The starting design is an 80-residue minibinder that rests helices 1 and 4 against strands and loops of its target, a T9SS type A sorting domain-containing protein from an unclassified Flavobacterium.

Target: KVCSLTVPGLAKEQTITKNIVDFKAVAYPNPFAENFKLDVNTSSEEVIKVSVYDMIGKQVEQRQINVSDVASFEVGSGYPSGVYNVIVTQGENTQTLRVIKR

Starting binder: SSEARERANARSVLEMGLEAIPDPSEDVRRRVERVMADPTARSAVRLLREIRRELEDPKIRRSFSELIEILADNYGVEDQ

Predicted starting complex, target first:
Amino acid sequence: KVCSLTVPGLAKEQTITKNIVDFKAVAYPNPFAENFKLDVNTSSEEVIKVSVYDMIGKQVEQRQINVSDVASFEVGSGYPSGVYNVIVTQGENTQTLRVIKR
Amino acid sequence: SSEARERANARSVLEMGLEAIPDPSEDVRRRVERVMADPTARSAVRLLREIRRELEDPKIRRSFSELIEILADNYGVEDQ
Repeated sequence: KVCSLTVPGLAKEQTITKNIVDFKAVAYPNPFAENFKLDVNTSSEEVIKVSVYDMIGKQVEQRQINVSDVASFEVGSGYPSGVYNVIVTQGENTQTLRVIKR
Repeated sequence: SSEARERANARSVLEMGLEAIPDPSEDVRRRVERVMADPTARSAVRLLREIRRELEDPKIRRSFSELIEILADNYGVEDQ
């Protein structure tokens, strides 16, 4: 079954795409100078977990936030300049974002 | 708004791209400033790809690729 193995150019199978289409997170500004915020598009009201890792895999920070609190969420202040992986999880949905601290 | 967020990311990417070039030519500065006046993910990615082709230093080219990926992945920018 092609959709389970991410073959490019195949028709629009729904299985994995469903999870991605219903859950989308974007960090901004990215790159960021002081801190960044998240814009999370979701229909779920489950708690959002945000985990930040540096490029060697060390966890720098972990936060849990309610959907209603996303608009006021900020993170990244005081981080050394560099690249970070931000894992945003809500229930079974997960998205990894790459952000750059200036 | 989502347009404001895209604009902020496009602006930040372009600023960092220009800063990565030691002693950029006047042509490069003018092209970046023109897009910076009203940036979109599409216009920023298009410009960064053009400049990357002109760069020789592989470290700087890699930095441009990382910046391009931020916008292309988040906003679905295609080669068209």

Helix 1 runs past the target's Tyr28 to Pro31, with salt bridges to Asp39 and Arg102. Helix 4 also covers Pro31 and reaches Arg98 and Ile100. All structures and binding effects here are computed, not measured. Each mutant is built on and compared with the template, the best design so far.

## Positions 70 and 74

Q: With tyrosines in place of Ile70 and Asn74, is the predicted binding stronger or weaker?

A: Much weaker, with no reliable pose. The binder's Ile70 packs against the target's Asn30, Pro31 and Ile100, while Asn74 only grazes the target. Large rings may not fit, though either mutation could be responsible.

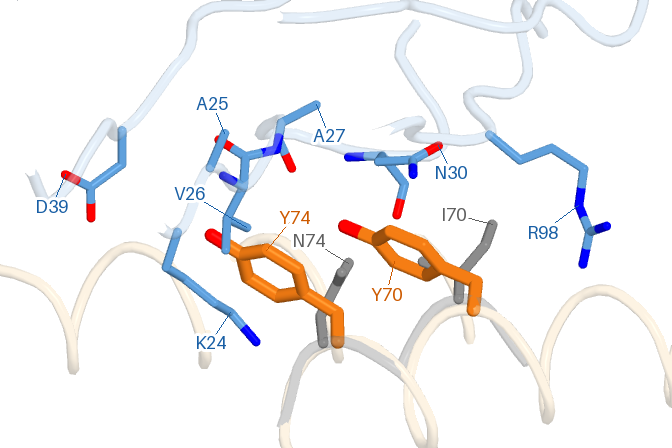
Tyrosines 70 and 74 overlaid on the template's pose near target Lys24, Val26 and Asn30, with old side chains gray, new ones orange and the target blue. Throughout, dashed lines are the polar contacts of just the one model drawn; only those that persist from model to model count as bonds in the text.

## Positions 12 and 15

Q: Which way do tyrosine in place of Ser12 and lysine in place of Glu15 move predicted binding?

A: Sharply downward, leaving no dependable pose. Ser12 hydrogen-bonds to the backbone of the target's Pro31, and Glu15 pairs with its Arg102. Tyrosine may crowd that loop, and lysine could repel the arginine.

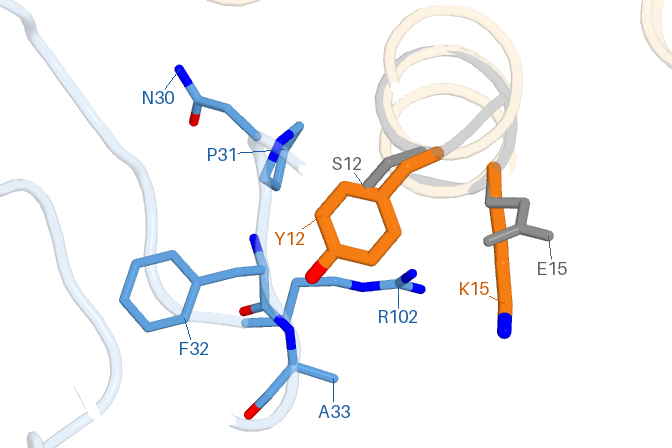
Tyr12 and Lys15 overlaid on the template's pose near target Pro31 and Arg102.

## Position 5

Q: How does tyrosine in place of Arg5 affect recognition of the target?

A: Predicted recognition suffers badly, and the placement becomes uncertain. Arg5 lies against the target's Tyr28 and forms a salt bridge with Asp39. Tyrosine could pack but lacks the charge, which suggests the salt bridge matters.

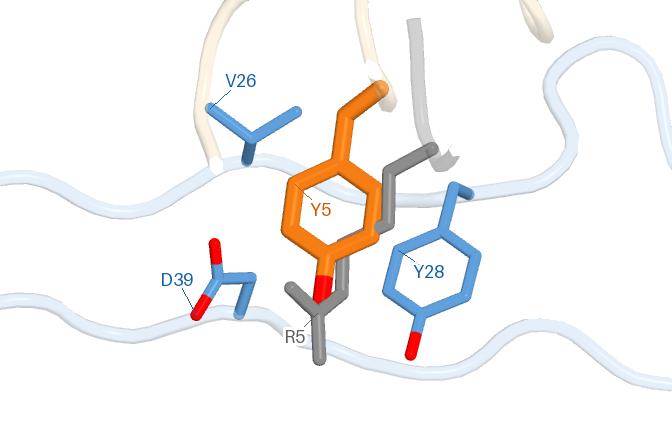
Tyrosine in place of Arg5, near target Tyr28 and Asp39.

## Positions 70 and 75

Q: Is tyrosine in place of Ile70, with methionine in place of Tyr75, an upgrade?

A: No, a large predicted downgrade, without a trustworthy pose. Tyr75 only brushes the target's Val26. Suspicion falls on Tyr70, shared with the first mutant, though it is never tested alone.

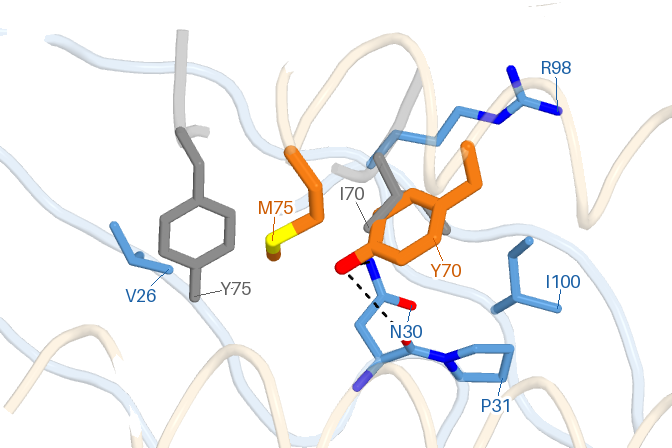
Tyr70 and Met75 near target Val26, Pro31 and Ile100.

## Positions 15 and 66

Q: With asparagine in place of Glu15 and arginine in place of Glu66, does the binder become less sticky?

A: Yes, far less in the prediction, which settles on no pose. Asn15 cannot form Glu15's salt bridge to the target's Arg102, and Arg66 puts positive charge near its Arg98. Both plausibly suit this basic surface poorly.

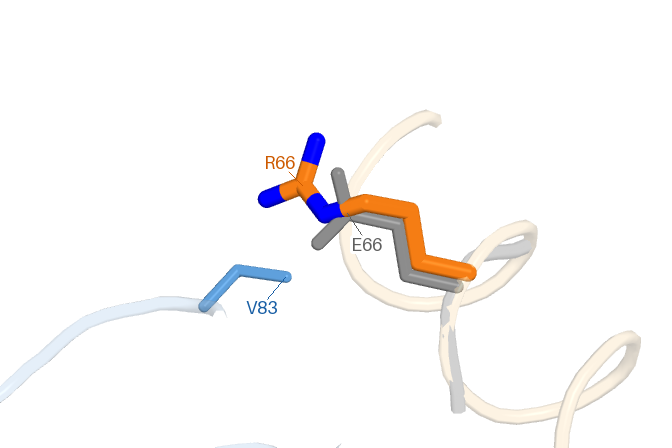
Arg66 overlaid on the template's pose near target Val83.

## Position 9

Q: Does threonine in place of Asn9 damage binding?

A: It does; predicted binding suffers severely, and no clear pose emerges. Asn9 hydrogen-bonds to the backbone of the target's Ala27 and Asn30 and packs along Tyr28 to Asn30. Its amide can both donate and accept, a bridge that threonine is probably too short to reproduce.

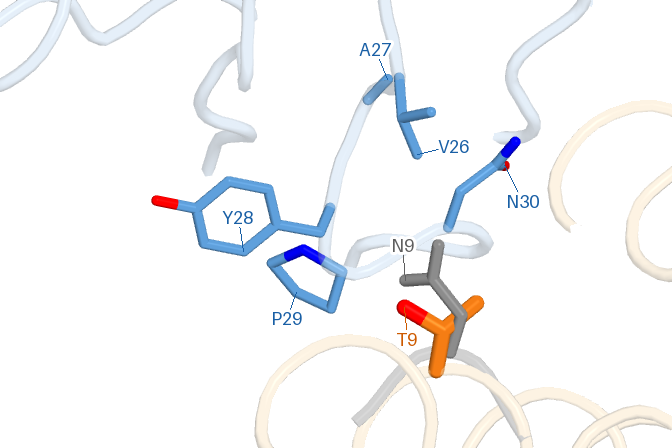
Thr9 overlaid on the template's pose beside target Ala27 to Asn30.

## Position 63

Q: Does leucine in place of Ser63 give a stronger or weaker binder?

A: A much stronger one is predicted, and it becomes the template. Neither residue touches the target steadily, so contacts do not explain the gain. Leucine favors helices and might steady helix 4.

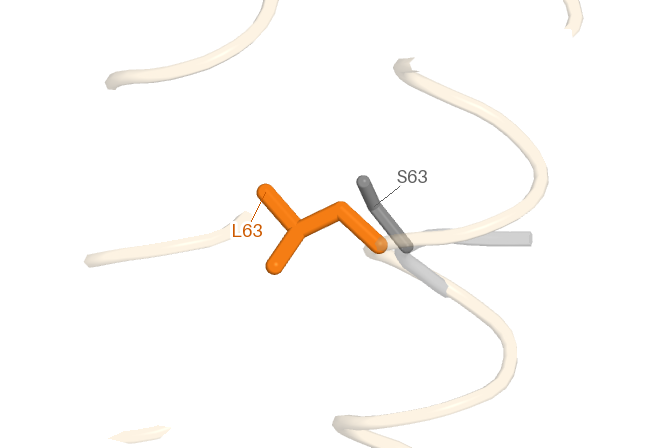
Leucine in place of Ser63, with no target residue close enough to draw.

## Positions 12 and 75

Q: In what direction do proline in place of Ser12 and leucine in place of Tyr75 move binding?

A: Downward, by prediction. Pro12 loses the hydrogen bond to the target's Pro31 and may strain helix 1, while Leu75 has no steady contact. The binder's Glu15 also loses Arg102, although Met16 now packs there and Glu66 pairs with Arg98.

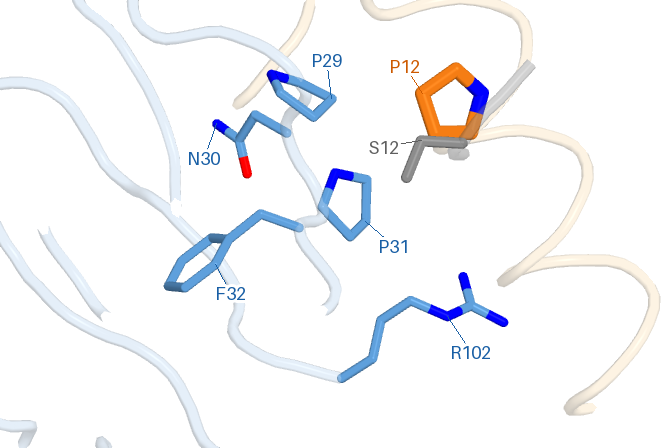
Proline in place of Ser12, near target Pro31 and Arg102.

## Positions 9 and 15

Q: What do serine in place of Asn9 and tyrosine in place of Glu15 do to recognition?

A: Modelled recognition suffers greatly, with no convincing pose. The mutant gives up both the amide that binds the target's backbone and a charge partner for its Arg102. Either loss could account for this.

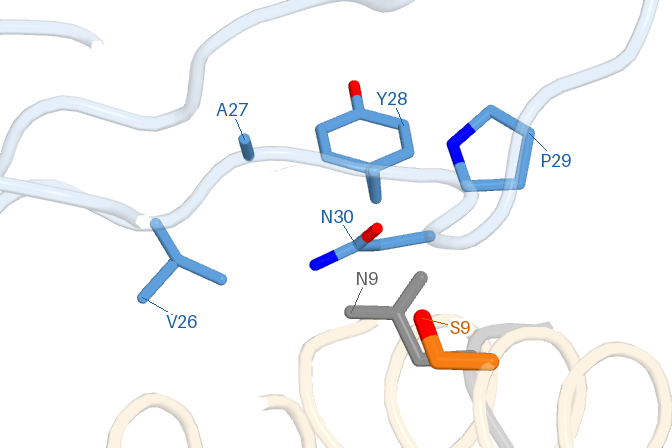
Serine in place of Asn9, beside target Ala27 to Asn30.

## Position 12

Q: Is glycine in place of Ser12 an upgrade?

A: No, a predicted downgrade. Glycine has no hydroxyl to offer the target's Pro31 and may loosen the helix. Other contacts go too: the binder's Asn9, Glu15 and Leu67 lose their hold on Tyr28, Arg102 and Pro31, respectively.

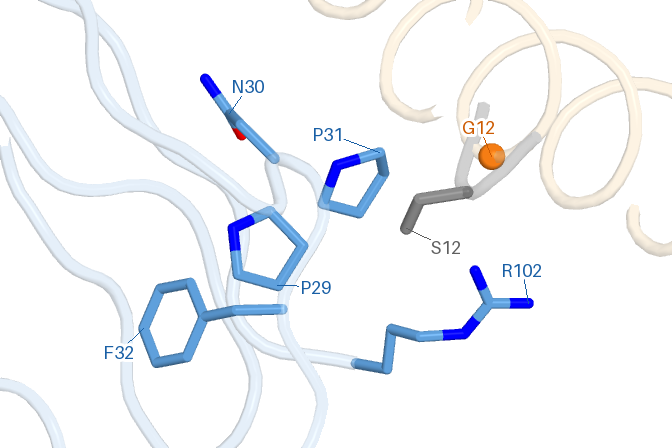
Glycine in place of Ser12, near target Pro31 and Arg102.

## Positions 9 and 74

Q: Do alanine in place of Asn9 and tryptophan in place of Asn74 make the binder less sticky?

A: Yes, it is predicted to be much less sticky, with no reliable placement. Alanine cannot make Asn9's side-chain hydrogen bonds. Tryptophan adds bulk where Asn74's backbone bonds to the target's Lys24, and may contribute.

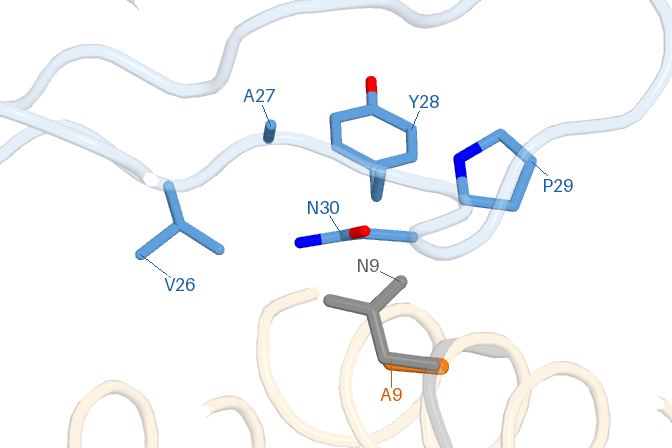
Ala9 overlaid on the template's pose beside target Ala27 to Asn30.

## Positions 13 and 73

Q: Do serines in place of Val13 and Asp73 damage binding?

A: They don't; predicted binding improves, and both join Leu63 in the template. Ser13 only skims the target's Pro31, where valine packed, and position 73 has no steady contact before or after. The binder's Glu66 gains a salt bridge to Arg98, and Ile70 trades Asn30 for Arg98. That shift may help, but neither mutation can be credited alone.

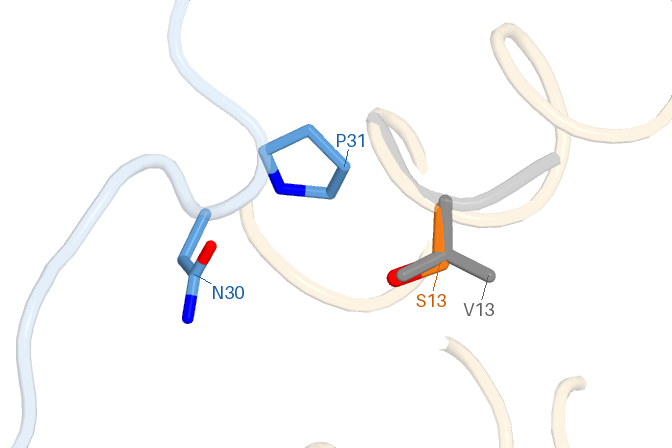
Serine in place of Val13, near target Asn30 and Pro31.

## Positions 67 and 70

Q: With phenylalanines in place of Leu67 and Ile70, is the binder stronger or weaker?

A: Far weaker in the model, with no dependable pose. Leu67 packs on the target's Pro31, and Ile70 on Arg98 and Ile100. Phenylalanine is also hydrophobic, so size or shape is the likelier problem.

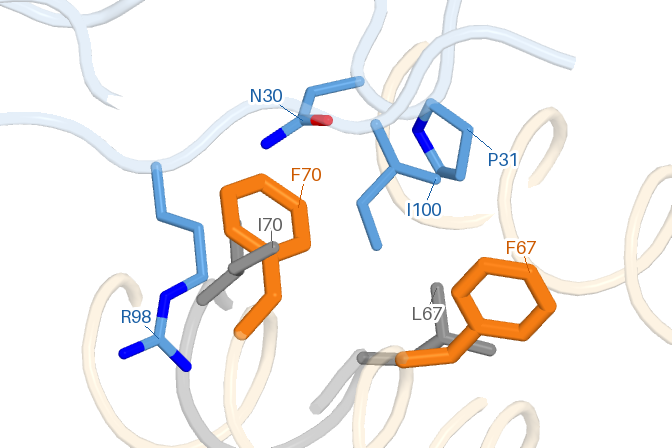
Phe67 and Phe70 near target Pro31, Arg98 and Ile100.

## Position 70

Q: Which way does alanine in place of Ile70 move binding?

A: Predicted binding moves downward. The small methyl group hardly reaches the target's Arg98 and Ile100. The binder's Leu67 picks up Ile100, apparently without making up for the lost packing.

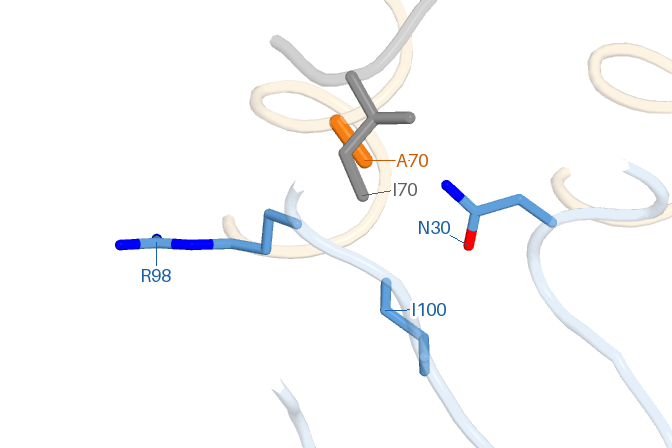
Alanine in place of Ile70, near target Arg98 and Ile100.

## Positions 9 and 69

Q: How is recognition affected by valine in place of Asn9 and leucine in place of Glu69?

A: It suffers heavily in the prediction, and the pose is unresolved. Hydrophobic side chains can supply neither Asn9's hydrogen bonds to the target's backbone nor Glu69's salt bridge to its Arg98.

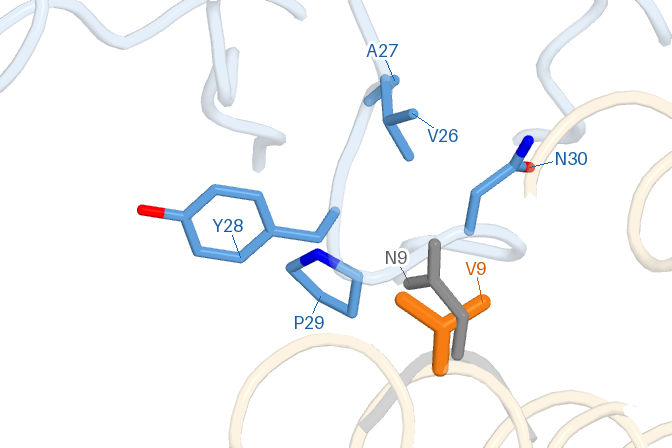
Val9 overlaid on the template's pose beside target Ala27 to Asn30.

## Positions 12 and 69

Q: Is methionine in place of Ser12, with glutamine in place of Glu69, an upgrade?

A: No, a steep predicted downgrade. Met12 packs on the target's Pro31 and Arg102 but lacks serine's hydrogen bond, and neutral Gln69 only grazes Arg98. The added packing, including the binder's Ile70 on Asn30, seems a poor trade for those polar contacts.

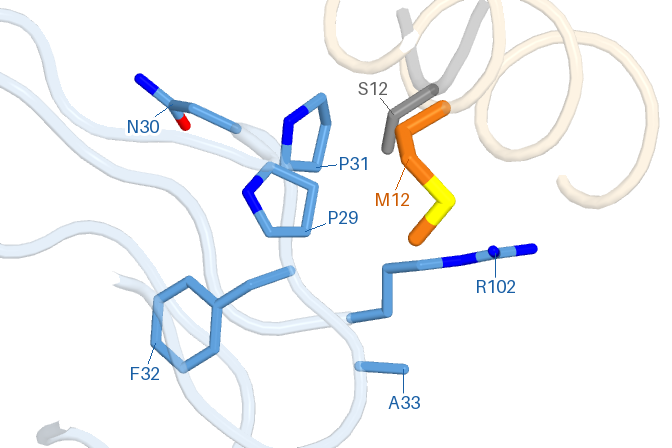
Methionine in place of Ser12, near target Pro31 and Arg102.

## Positions 2 and 12

Q: With asparagine in place of Ser2 and tyrosine in place of Ser12, is the binder less sticky?

A: Yes, less sticky by prediction. Unlike Ser2, Asn2 engages the target, packing on Lys24 and Val26 and hydrogen-bonding to Asp39, and the binder's Glu6 pairs with Lys24. But Tyr12 sits on Pro29 without the bond to Pro31, Asn9 loses packing, and Glu15 loses Arg102. Gains at the helix tip apparently cannot offset these losses.

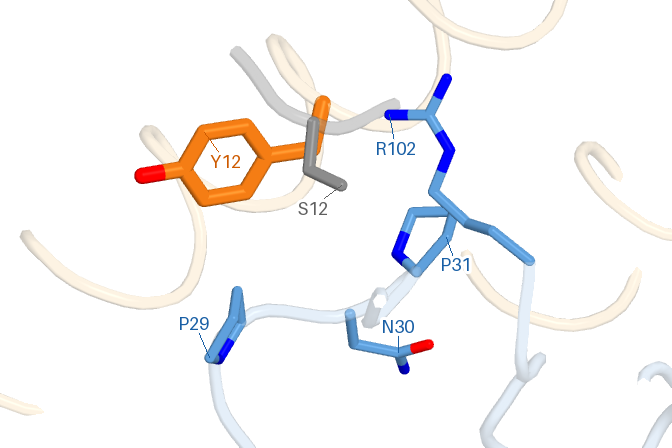
Tyrosine in place of Ser12, near target Pro29 and Pro31.

## Position 12 again

Q: Does glycine in place of Ser12 damage binding in the current template?

A: It does; predicted binding suffers greatly. The hydrogen bond to the target's Pro31 disappears again, while the binder's Ile70 regains Asn30. The contacts do not explain why the penalty is larger this time.

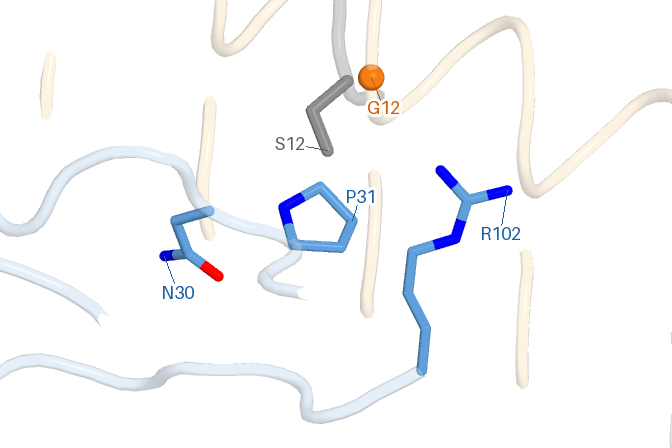
Glycine in place of Ser12, near target Asn30, Pro31 and Arg102.

## Positions 8 and 70

Q: Do glutamate in place of Ala8 and alanine in place of Ile70 give a stronger or weaker binder?

A: A stronger one is predicted, and both mutations are kept. Glu8 packs on the target's Pro29, where Ala8 had no steady contact. Ala70 now packs on Arg98 and Ile100, and the binder's Glu66, Leu67 and Glu69 gain packing on Val83, Ile100 and Arg98, respectively. Some helix 1 packing and the Glu66 salt bridge are lost. Since Ala70 alone does worse on the same template, Glu8 appears to make the difference, perhaps by adjusting how the binder sits.

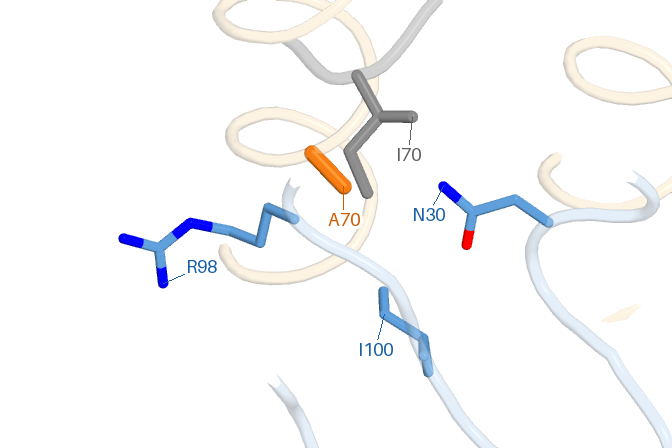
Alanine in place of Ile70, near target Asn30, Arg98 and Ile100.

## What the predictions favor

The best design overall carries Glu8, Ser13, Leu63, Ala70 and Ser73. It is predicted to bind far better than the start, with a confidently modelled interface.

Final binder: SSEARERENARSSLEMGLEAIPDPSEDVRRRVERVMADPTARSAVRLLREIRRELEDPKIRRLFSELIEALASNYGVEDQ

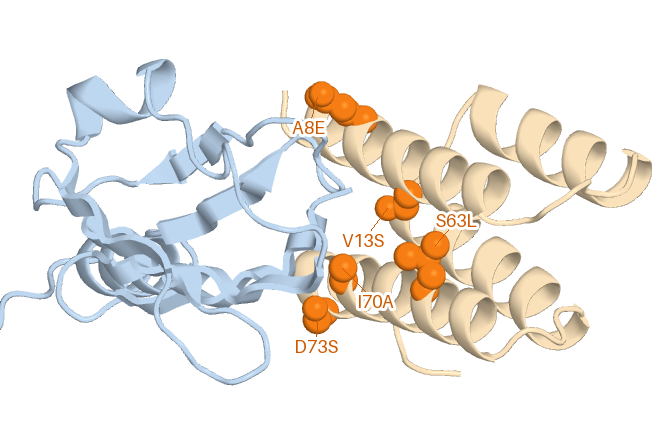
The final complex, with the target pale blue, the binder pale orange and the mutated side chains as orange spheres.

On helix 1, the predictions favor small polar side chains that bond to the target's backbone: Asn9 for Ala27 and Asn30, and Ser12 for Pro31. Every mutant that replaces either is predicted to bind worse. Arg5 suits the target's Tyr28 and Asp39, and Glu8 adds packing on Pro29.

Acidic residues appear to suit the target's arginines. In the final model, the binder's Glu19 pairs with Arg102 and Glu69 packs on Arg98. Mutants lacking Glu15 or Glu69 fare poorly, though each carries another mutation.

The target's Pro31 and Ile100 favor non-aromatic hydrophobic partners: Met16, Leu67 and, at position 70, isoleucine or, alongside Glu8, alanine. The binder's Asn74 finishes against Leu97, bonded to the backbone of Arg98, and Leu63 helps without steady contact. The predictions argue against aromatic rings at position 70, added positive charge near the target's arginines, and trading the hydrogen bonds of Asn9 or Ser12 for bulk.